# Editing an antibody Fv against a bacterial peptidyl-prolyl cis-trans isomerase

The target is a bacterial peptidyl-prolyl cis-trans isomerase.

Target sequence: MSTDNVDELQVIDHTQGEGDEAVSGKSIVVHYSGWLYDEVGTDNKGSKFDSSLDRNDPFSFVLGAGMVIKGWDQGFAGMKVGGKRTLIIPADMGYGAAGAGGVIPPNATLVFEVELLEVRG

Starting Fv: VH: QVQLQQSGAELVRPGTSVKISCKASGYSITESAMGWVKQRPGHGLEWIGDIFAASGNTNYNEKFKGKATLTADTSSSTAYMQLSSLTSEDSAVYFCATHGPRHNYWGQGTTLTVSS VL: DIQMTQSSSSFSVSLGDRTTITCKASEDISKLLAWFQQKPGNAPRLLISGASTLKTGVPSRFSGSGSGKDYTLSITSLQTEDVATYYCQQDLSLPWTFGGGTKLEIK

Here is the predicted structure of the unmutated complex.
């Protein structure tokens, strides 16, 4: 199989949170780590391209505002604070044919491990 | 090295339009959202809007809807802001700036003077 | 819209002193606050995000604190290169809004 079989967002919960729920329209604070998808890699992880944990710098954004990739706007929805998820994001919900510079190639499927730290607003 | 290079200063007449460019080098504009900020003496900094070039999505401050139009050309790694129906209140310095998990870079600013 | 107020438009300070700049939001912004430094003729530079997270390359003499509606930027042992205008910005909700700025001047 020479092509990626990921054609929709996959959301895999590892830890259920107990706090506030991430809903569209609210600001959320997250940690994340991102890898290129590898069909045969452990947990489908290929090369790591970024991590907020490596910078010790949590990222915040307004959920559902279209300022991040679609896989994030949809994939964080319903998480509760303290929760951890894996998001497997097809290219059309990621960076598409354009990719992201030399970091994410065109048409890349992405794997993110994410943690919801806070819901604000 | 990441750099945001904006187009040069503009002197224009009221009622016209102008298009300010912001070219990214050292990274691609698809990597993060690009915001635009207006600065006037006595009025501080105002957020105009942002564009996420990977999706084409835009968000606008309501004050600038109909005034500003944000676009991007991913092949040239250049973001644009068009300002229309210019008045003296549009005279300001305009900045582009990245907003994303990895990037906090600002362009050098473009001075716009609207003079009759 | 969330209004951000910096009550002091300018301070006169001495080199080596500790100084504190304050910023008040019109509503609770849950520490979603950034601080920027701007020198004349330059773009703003992000110093602090999340009220207290110091950005890479920013000298450790800068620190941020606060919660709810009330936030501060502190500069210990003021240096000549710290003479600038400082702005706060809330990151809770659109539209993003900035304080009016606080200019530090040397006595």
């Amino acid at each position: 199989m020479s092509t990626d079989n990921v054609d929709e967002l996959q959301v895999i919960d590892h830890t259920q949170g107990e706090g506030d729920e991430a809903v569209s329209g609210k600001s959320i604070v997250v940690h994340y780590s991102g890898w290129l998808y590898d069909e045969v890699g452990t947990d489908n992880k290929g090369s790591k391209f970024d991590s907020s944990l490596d910078r010790n710098d949590p990222f915040s954004f307004v959920l559902g505002a279209g300022m991040v990739i679609k896989g994030w706007d949809q994939g964080f929805a319903g998480m509760k604070v303290g929760g951890k998820r894996t998001l497997i994001i097809p290219a059309d919900m990621g960076y598409g044919a354009a990719g992201a510079g030399g970091v994410i190639p065109p048409n890349a499927t992405l794997v993110f491990e994410v943690e919801l730290l806070e819901v604000r607003g | 090295q990441v750099q945001l290079q904006q187009s040069g200063a503009e002197l224009v007449r009221p009622g016209t339009s102008v298009k300010i460019s912001c070219k990214a080098s050292g990274y691609s504009i698809t990597e993060s959202a690009m915001g635009w900020v207006k600065q006037r003496p006595g009025h501080g900094l105002e957020w105009i809007g942002d564009i996420f070039a990977a999706s084409g999505n835009t968000n606008y401050n309501e004050k600038f809807k109909g005034k500003a139009t944000l676009t991007a050309d991913t092949s040239s790694s250049t973001a644009y802001m068009q300002l229309s129906s210019l008045t003296s209140e549009d005279s300001a310095v305009y900045f582009c700036a990245t907003h994303g998990p990895r990037h906090n870079y600002w362009g050098q600013g473009t001075t716009l003077t609207v003079s009759s | 819209d969330i209004q951000m107020t910096q009550s002091s438009s300018s301070f006169s300070v001495s080199l080596g002193d500790r100084t504190t700049i304050t910023c008040k939001a019109s509503e609770d912004i849950s520490k979603l606050l950034a601080w920027f430094q701007q020198k004349p003729g330059n773009a703003p530079r992000l110093l602090i995000s999340g009220a207290s997270t110091l950005k890479t390359g920013v000298p450790s003499r800068f620190s941020g604190s606060g919660s709810g509606k009330d936030y501060t930027l502190s500069i210990t042992s003021l240096q000549t290169e710290d003479v600038a205008t400082y702005y706060c910005q809330q990151d809770l909700s659109l539209p993003w809004t900035f304080g009016g700025g606080t200019k530090l001047e040397i006595k």

Numbering is sequential along each chain, with H: and L: marking the binder's heavy and light chains and target residues left unprefixed. All structures and effects on binding described here are inferred by computation, not observed in experiments.

## L:K31Q and L:W96F

The mutant carrying L:K31Q and L:W96F comes out ahead of the starting design in the prediction. In CDR-L3, L:F96 rests against the hydrophobic V62 and M67, as the larger tryptophan did. In CDR-L1, both lysine and glutamine only graze R120, but glutamine removes a positive charge near that arginine.

Elsewhere, H:N57 gains a hydrogen bond to the A65 backbone and H:D50 loses contact with M67. A better-fitting ring or reduced repulsion could explain the gain. Both edits are carried forward.

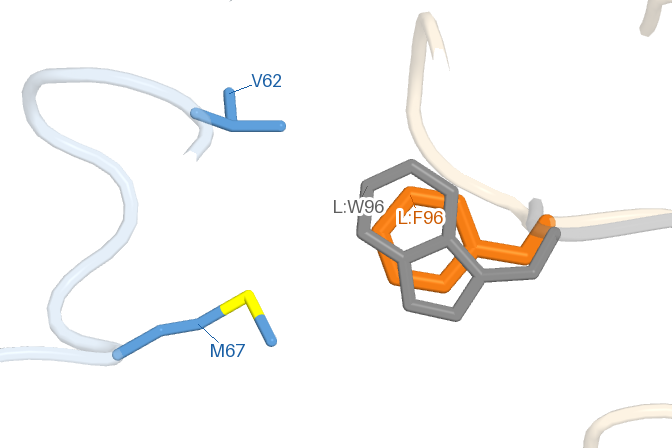
L:W96F beside V62 and M67, with the old side chain in gray, the new one in orange and target residues in blue. Each close-up shows one of several predicted models, with close polar atoms joined by dashes; the text counts only contacts that most of the models share.

## H:S55T and L:F96W

Combining H:S55T with the reversal L:F96W ranks worse than the best design so far. The CDR-H2 threonine brushes V68 and K70 as well as G66, without making firm contact. The restored tryptophan meets V62 but not M67. H:N57 also loses its hydrogen bonds to the backbone of A65 and G66, and H:R102 leaves R55. This fits a preference for L:F96, although the threonine may share the blame.

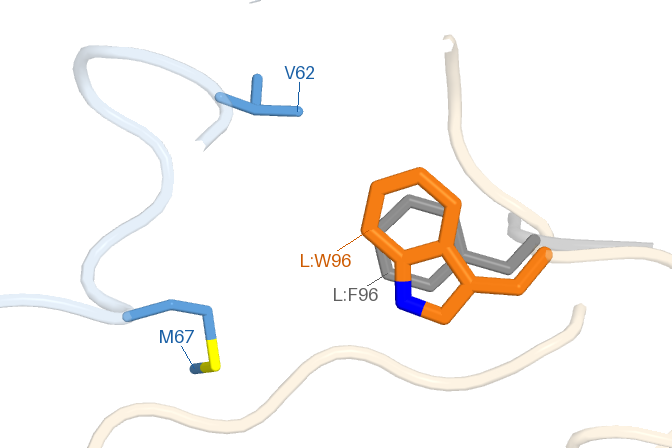
L:F96W with target residues V62 and M67.

## H:F52V and H:N59T

Together, H:F52V and H:N59T are computed to be strongly unfavorable. In the best design so far, these CDR-H2 residues hold the same target loop: H:F52 lies against M67, V68 and I69, while H:N59 hydrogen-bonds to the A65 backbone. The mutant cannot be placed reliably on the target, so its contacts are unknown. Short, branched side chains may lack the reach for either job.

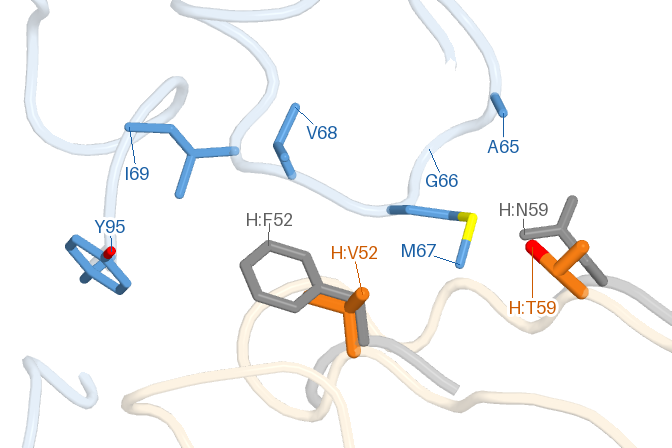
H:F52V and H:N59T with the target loop from A65 to I69, and Y95.

## H:F52L and L:F96Y

Predicted affinity decreases sharply with H:F52L and L:F96Y. Leucine keeps M67 and V68 but no longer reaches I69. Tyrosine brings a polar hydroxyl toward the hydrophobic V62 and M67, and now only skims them.

H:N57 loses its hydrogen bonds to A65 and G66, and H:R102 its contact with R55. New contacts of H:S28 with A100 and H:D50 with M67 do not make up the difference. Either edit could be loosening the hydrophobic cluster around M67.

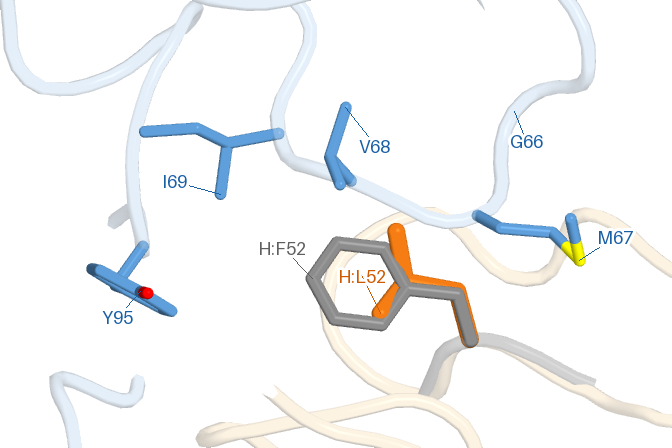
H:F52L with G66, M67, V68, I69 and Y95.

## H:G100N and L:L32H

The pair H:G100N and L:L32H comes out far behind in the prediction. Before the edits, H:G100 in CDR-H3 lightly touches F59, and L:L32 in CDR-L1 leans on R120. Afterward, the model finds no dependable binding arrangement. Asparagine might crowd CDR-H3 or restrict a backbone shape that glycine allows, and a histidine ring might fit poorly near R120, but the effects cannot be separated.

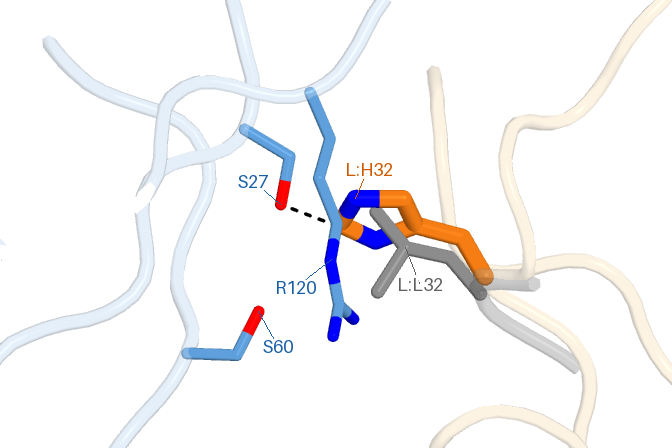
L:L32H with S27, S60 and R120.

## H:A54F and L:L92M

With H:A54F and L:L92M, the design ranks far worse. The small H:A54 of CDR-H2 sits against Y95 in a target helix. L:L92 of CDR-L3 contacts R120 and G121, and its backbone hydrogen-bonds to S27. The mutant's placement is too uncertain to assign new contacts. One possibility is that a phenyl ring overfills the space that alanine occupies, though the flexible methionine could also contribute.

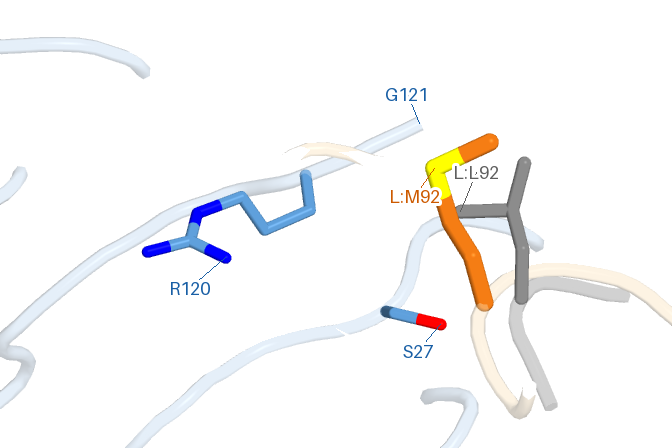
L:L92M with S27, R120 and G121.

## H:S28G and H:P101F

H:S28G and H:P101F are jointly predicted to be harmful. Glycine in CDR-H1 gives up the serine's hydrogen bond to the G101 backbone. In CDR-H3, phenylalanine keeps proline's contacts with Y32 and F59, reaches W72 and makes a backbone hydrogen bond to R55. However, H:A54 loses Y95 and H:R102 loses R55. The larger ring may gain local contact by displacing its neighbors, or the missing serine may be the main cost.

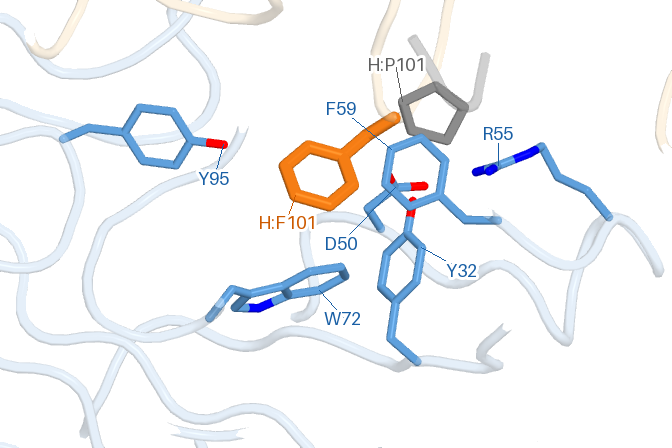
H:P101F with Y32, D50, R55, F59, W72 and Y95.

## H:N57S and H:P101I

The mutant with H:N57S and H:P101I falls behind the best design so far in the prediction. Serine stays against G66 but lacks asparagine's hydrogen bonds to the A65 and G66 backbone, plausibly because it is shorter. Isoleucine preserves the contacts with Y32 and F59, while H:A54 again parts from Y95. Both the lost hydrogen bonds and the loss of proline's backbone constraint could matter.

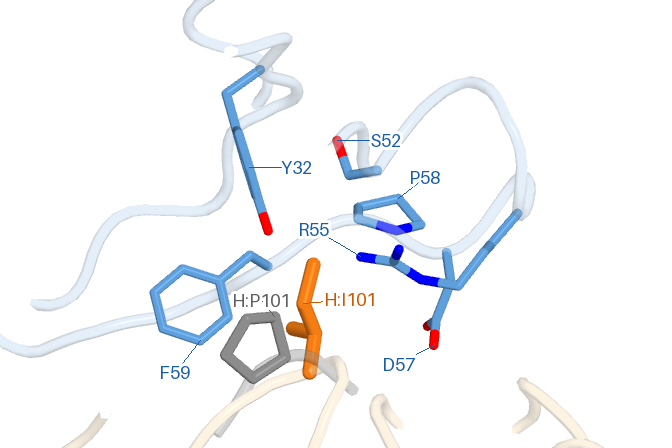
H:P101I with target residues including Y32, R55 and F59.

## H:R102H and L:S30T

Introducing H:R102H and L:S30T decreases predicted affinity. Histidine in CDR-H3 lies against R55, as arginine did. Threonine in CDR-L1 retains both the packing and the backbone hydrogen bond that serine made with R120, and H:D50 regains M67. These contacts do not explain the decline.

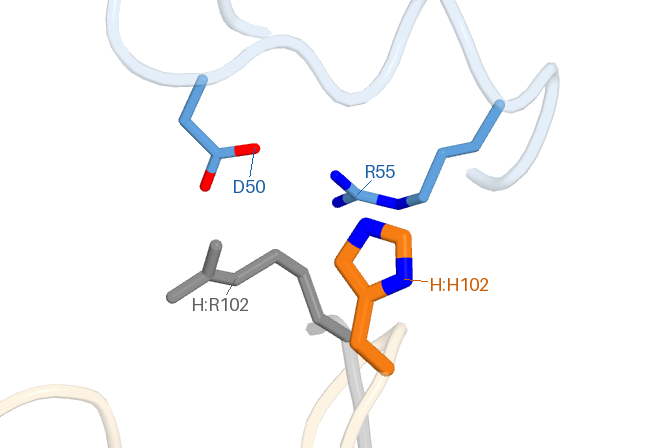
H:R102H with the target's D50 and R55.

## H:P101A

On its own, H:P101A is computed to be unfavorable. Proline nestles against the aromatic strand residues Y32 and F59, whereas alanine makes no lasting contact with the target. Since the phenylalanine and isoleucine mutants keep those contacts and still rank worse, proline may offer a useful combination of compact hydrophobic surface and rigidity. Only the alanine result isolates this position, however.

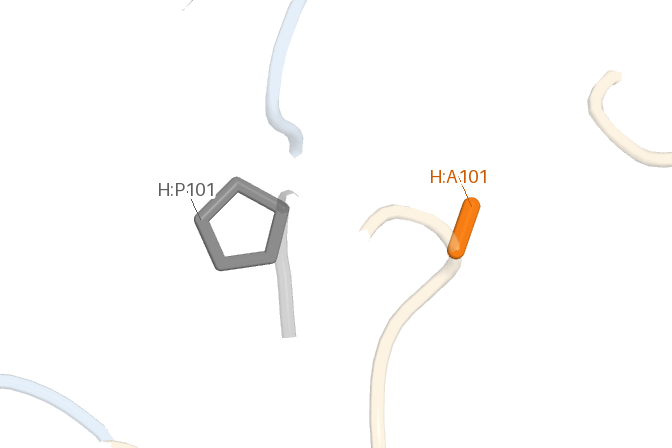
H:P101A with the old binder laid onto the new pose, and no target residue near enough to draw.

## L:K55R and L:D91H

Predicted affinity increases with L:K55R and L:D91H. In CDR-L2, arginine maintains lysine's salt bridge with D57, and its broad guanidinium group may pair better with the carboxylate. In CDR-L3, histidine removes a negative charge and, like aspartate, only grazes S27. The contacts are essentially unchanged and do not reveal which edit helps. Both join L:K31Q and L:W96F in the best design so far.

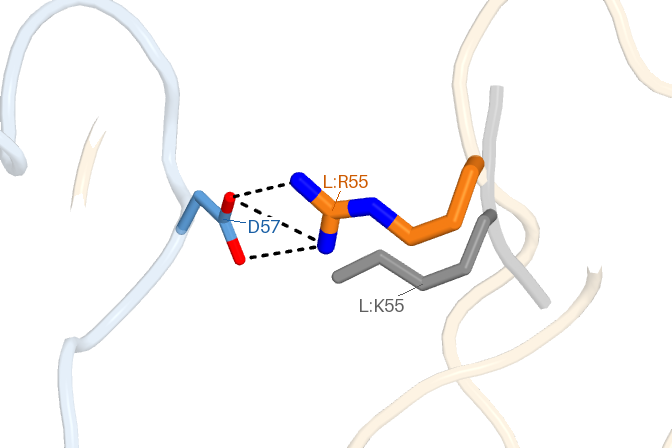
L:K55R with the target's D57.

## L:L32I

The single edit L:L32I is predicted to be very harmful. Leucine's contact with R120 gives way to a faint touch on S27, and the nearby L:S30 loses its backbone hydrogen bond to R120. Isoleucine is the same size as leucine but branches closer to the backbone, which may disturb how CDR-L1 settles against the target.

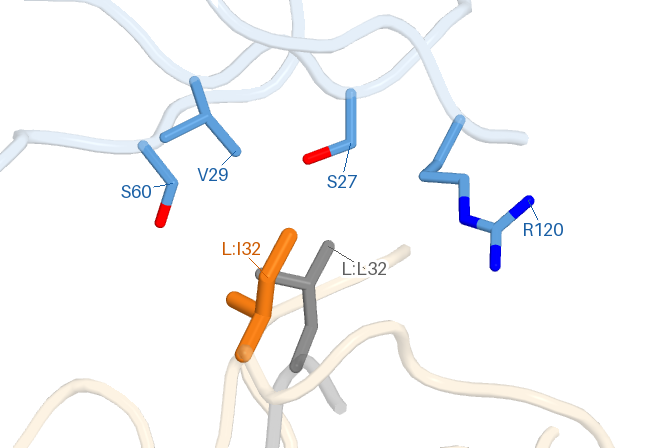
L:L32I with S27, V29, S60 and R120.

## H:F52L and L:R55S

Pairing H:F52L with L:R55S ranks far worse than the best design so far. Leucine contacts G66, M67 and V68 but again misses I69. The short, neutral serine loses the salt bridge with D57 and has no stable target contact. Both losses are plausible causes. Neither H:F52L mutant isolates that edit, but their shared loss of I69 suggests that phenylalanine's reach matters.

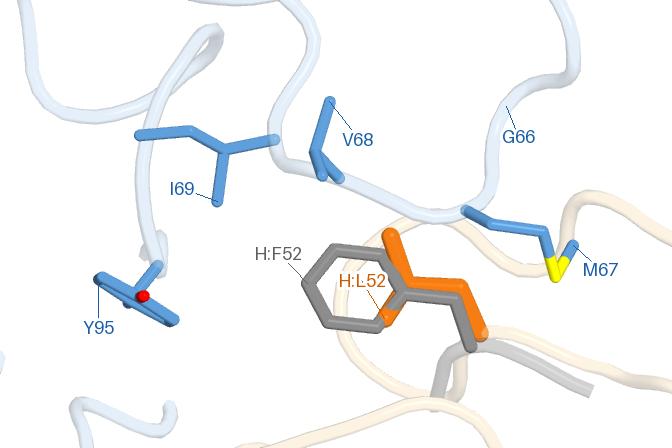
H:F52L with the target loop from G66 to I69, and Y95.

## L:L32G

L:L32G alone is computed to be strongly favorable. Glycine retains only a trace of leucine's contact with R120. Meanwhile, L:S30 gains a hydrogen bond to the G121 backbone and H:A33 comes against M67, while L:L92 gives up G121 and its backbone hydrogen bond to S27.

Removing the side chain may relieve crowding or free the backbone, letting the Fv settle differently. That would also fit the poor predictions with isoleucine and histidine here. The edit is carried forward.

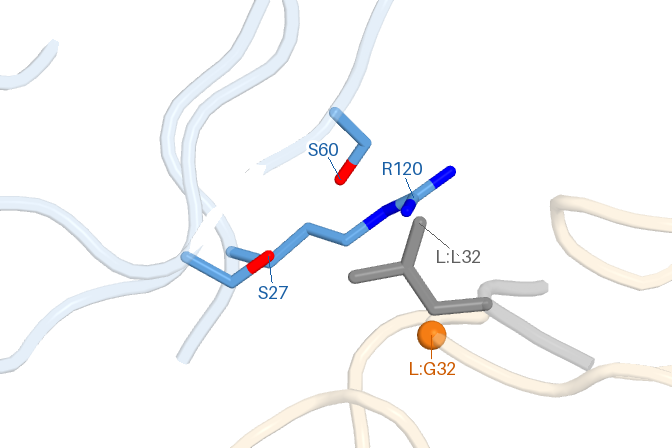
L:L32G with S27, S60 and R120.

## H:F52Y and H:P101I

H:F52Y combined with H:P101I lands far behind in the prediction. The edits replace the phenylalanine on M67, V68 and I69, and the proline that contacts Y32 and F59 and hydrogen-bonds to R55 through its backbone. No trustworthy complex emerges to show new contacts. Tyrosine's hydroxyl may be poorly accommodated on the hydrophobic loop, but H:P101I also appears in an earlier unfavorable mutant, so the cause remains open.

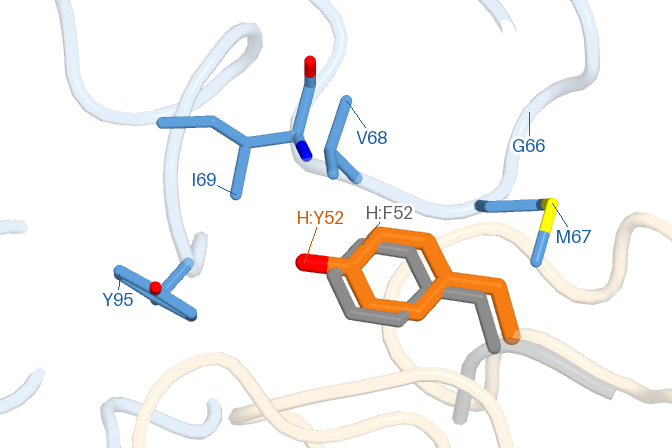
H:F52Y with G66, M67, V68, I69 and Y95.

## The design with L:K31Q, L:L32G, L:K55R, L:D91H and L:W96F

The best design overall carries these light-chain edits and an unchanged heavy chain. It ranks far better than the start, and its interface is predicted with confidence.

Final Fv: VH: QVQLQQSGAELVRPGTSVKISCKASGYSITESAMGWVKQRPGHGLEWIGDIFAASGNTNYNEKFKGKATLTADTSSSTAYMQLSSLTSEDSAVYFCATHGPRHNYWGQGTTLTVSS VL: DIQMTQSSSSFSVSLGDRTTITCKASEDISQGLAWFQQKPGNAPRLLISGASTLRTGVPSRFSGSGSGKDYTLSITSLQTEDVATYYCQQHLSLPFTFGGGTKLEIK

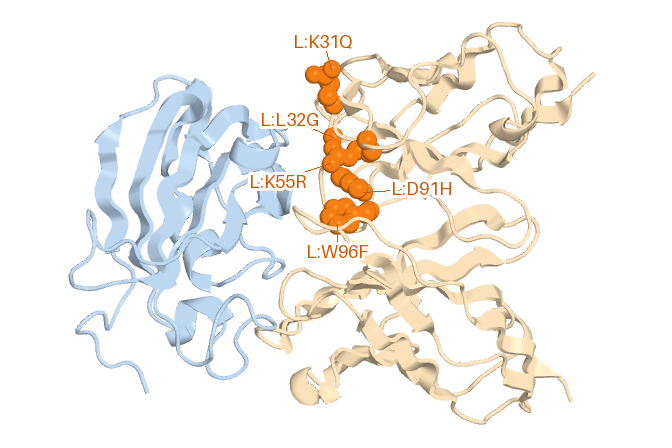
The final complex, with the target in pale blue, the binder in pale orange and side chains that differ from the start as orange spheres.

The predictions favor hydrophobic coverage of V62 and the loop from M67 to I69, supplied by the phenyl rings of H:F52 and L:F96. Beside them, the amides of H:N57 and H:N59 hydrogen-bond to the target backbone around A65. Compact, rigid H:P101 suits Y32 and F59, small H:A54 fits against Y95, and the hydroxyl-bearing H:S28 and H:T30 reach the backbone of G101 and G99, respectively. On the light chain, the favored design places a positive residue, L:R55, opposite D57, and leaves L:G32 without a side chain while L:S30 and L:L92 hold R120.

The clearest edits to avoid, each tested alone, are L:L32I and H:P101A. Paired edits argue less directly against replacing H:F52, enlarging L:F96, H:A54 or H:G100, shortening the CDR-H2 asparagines, or removing the charge that faces D57.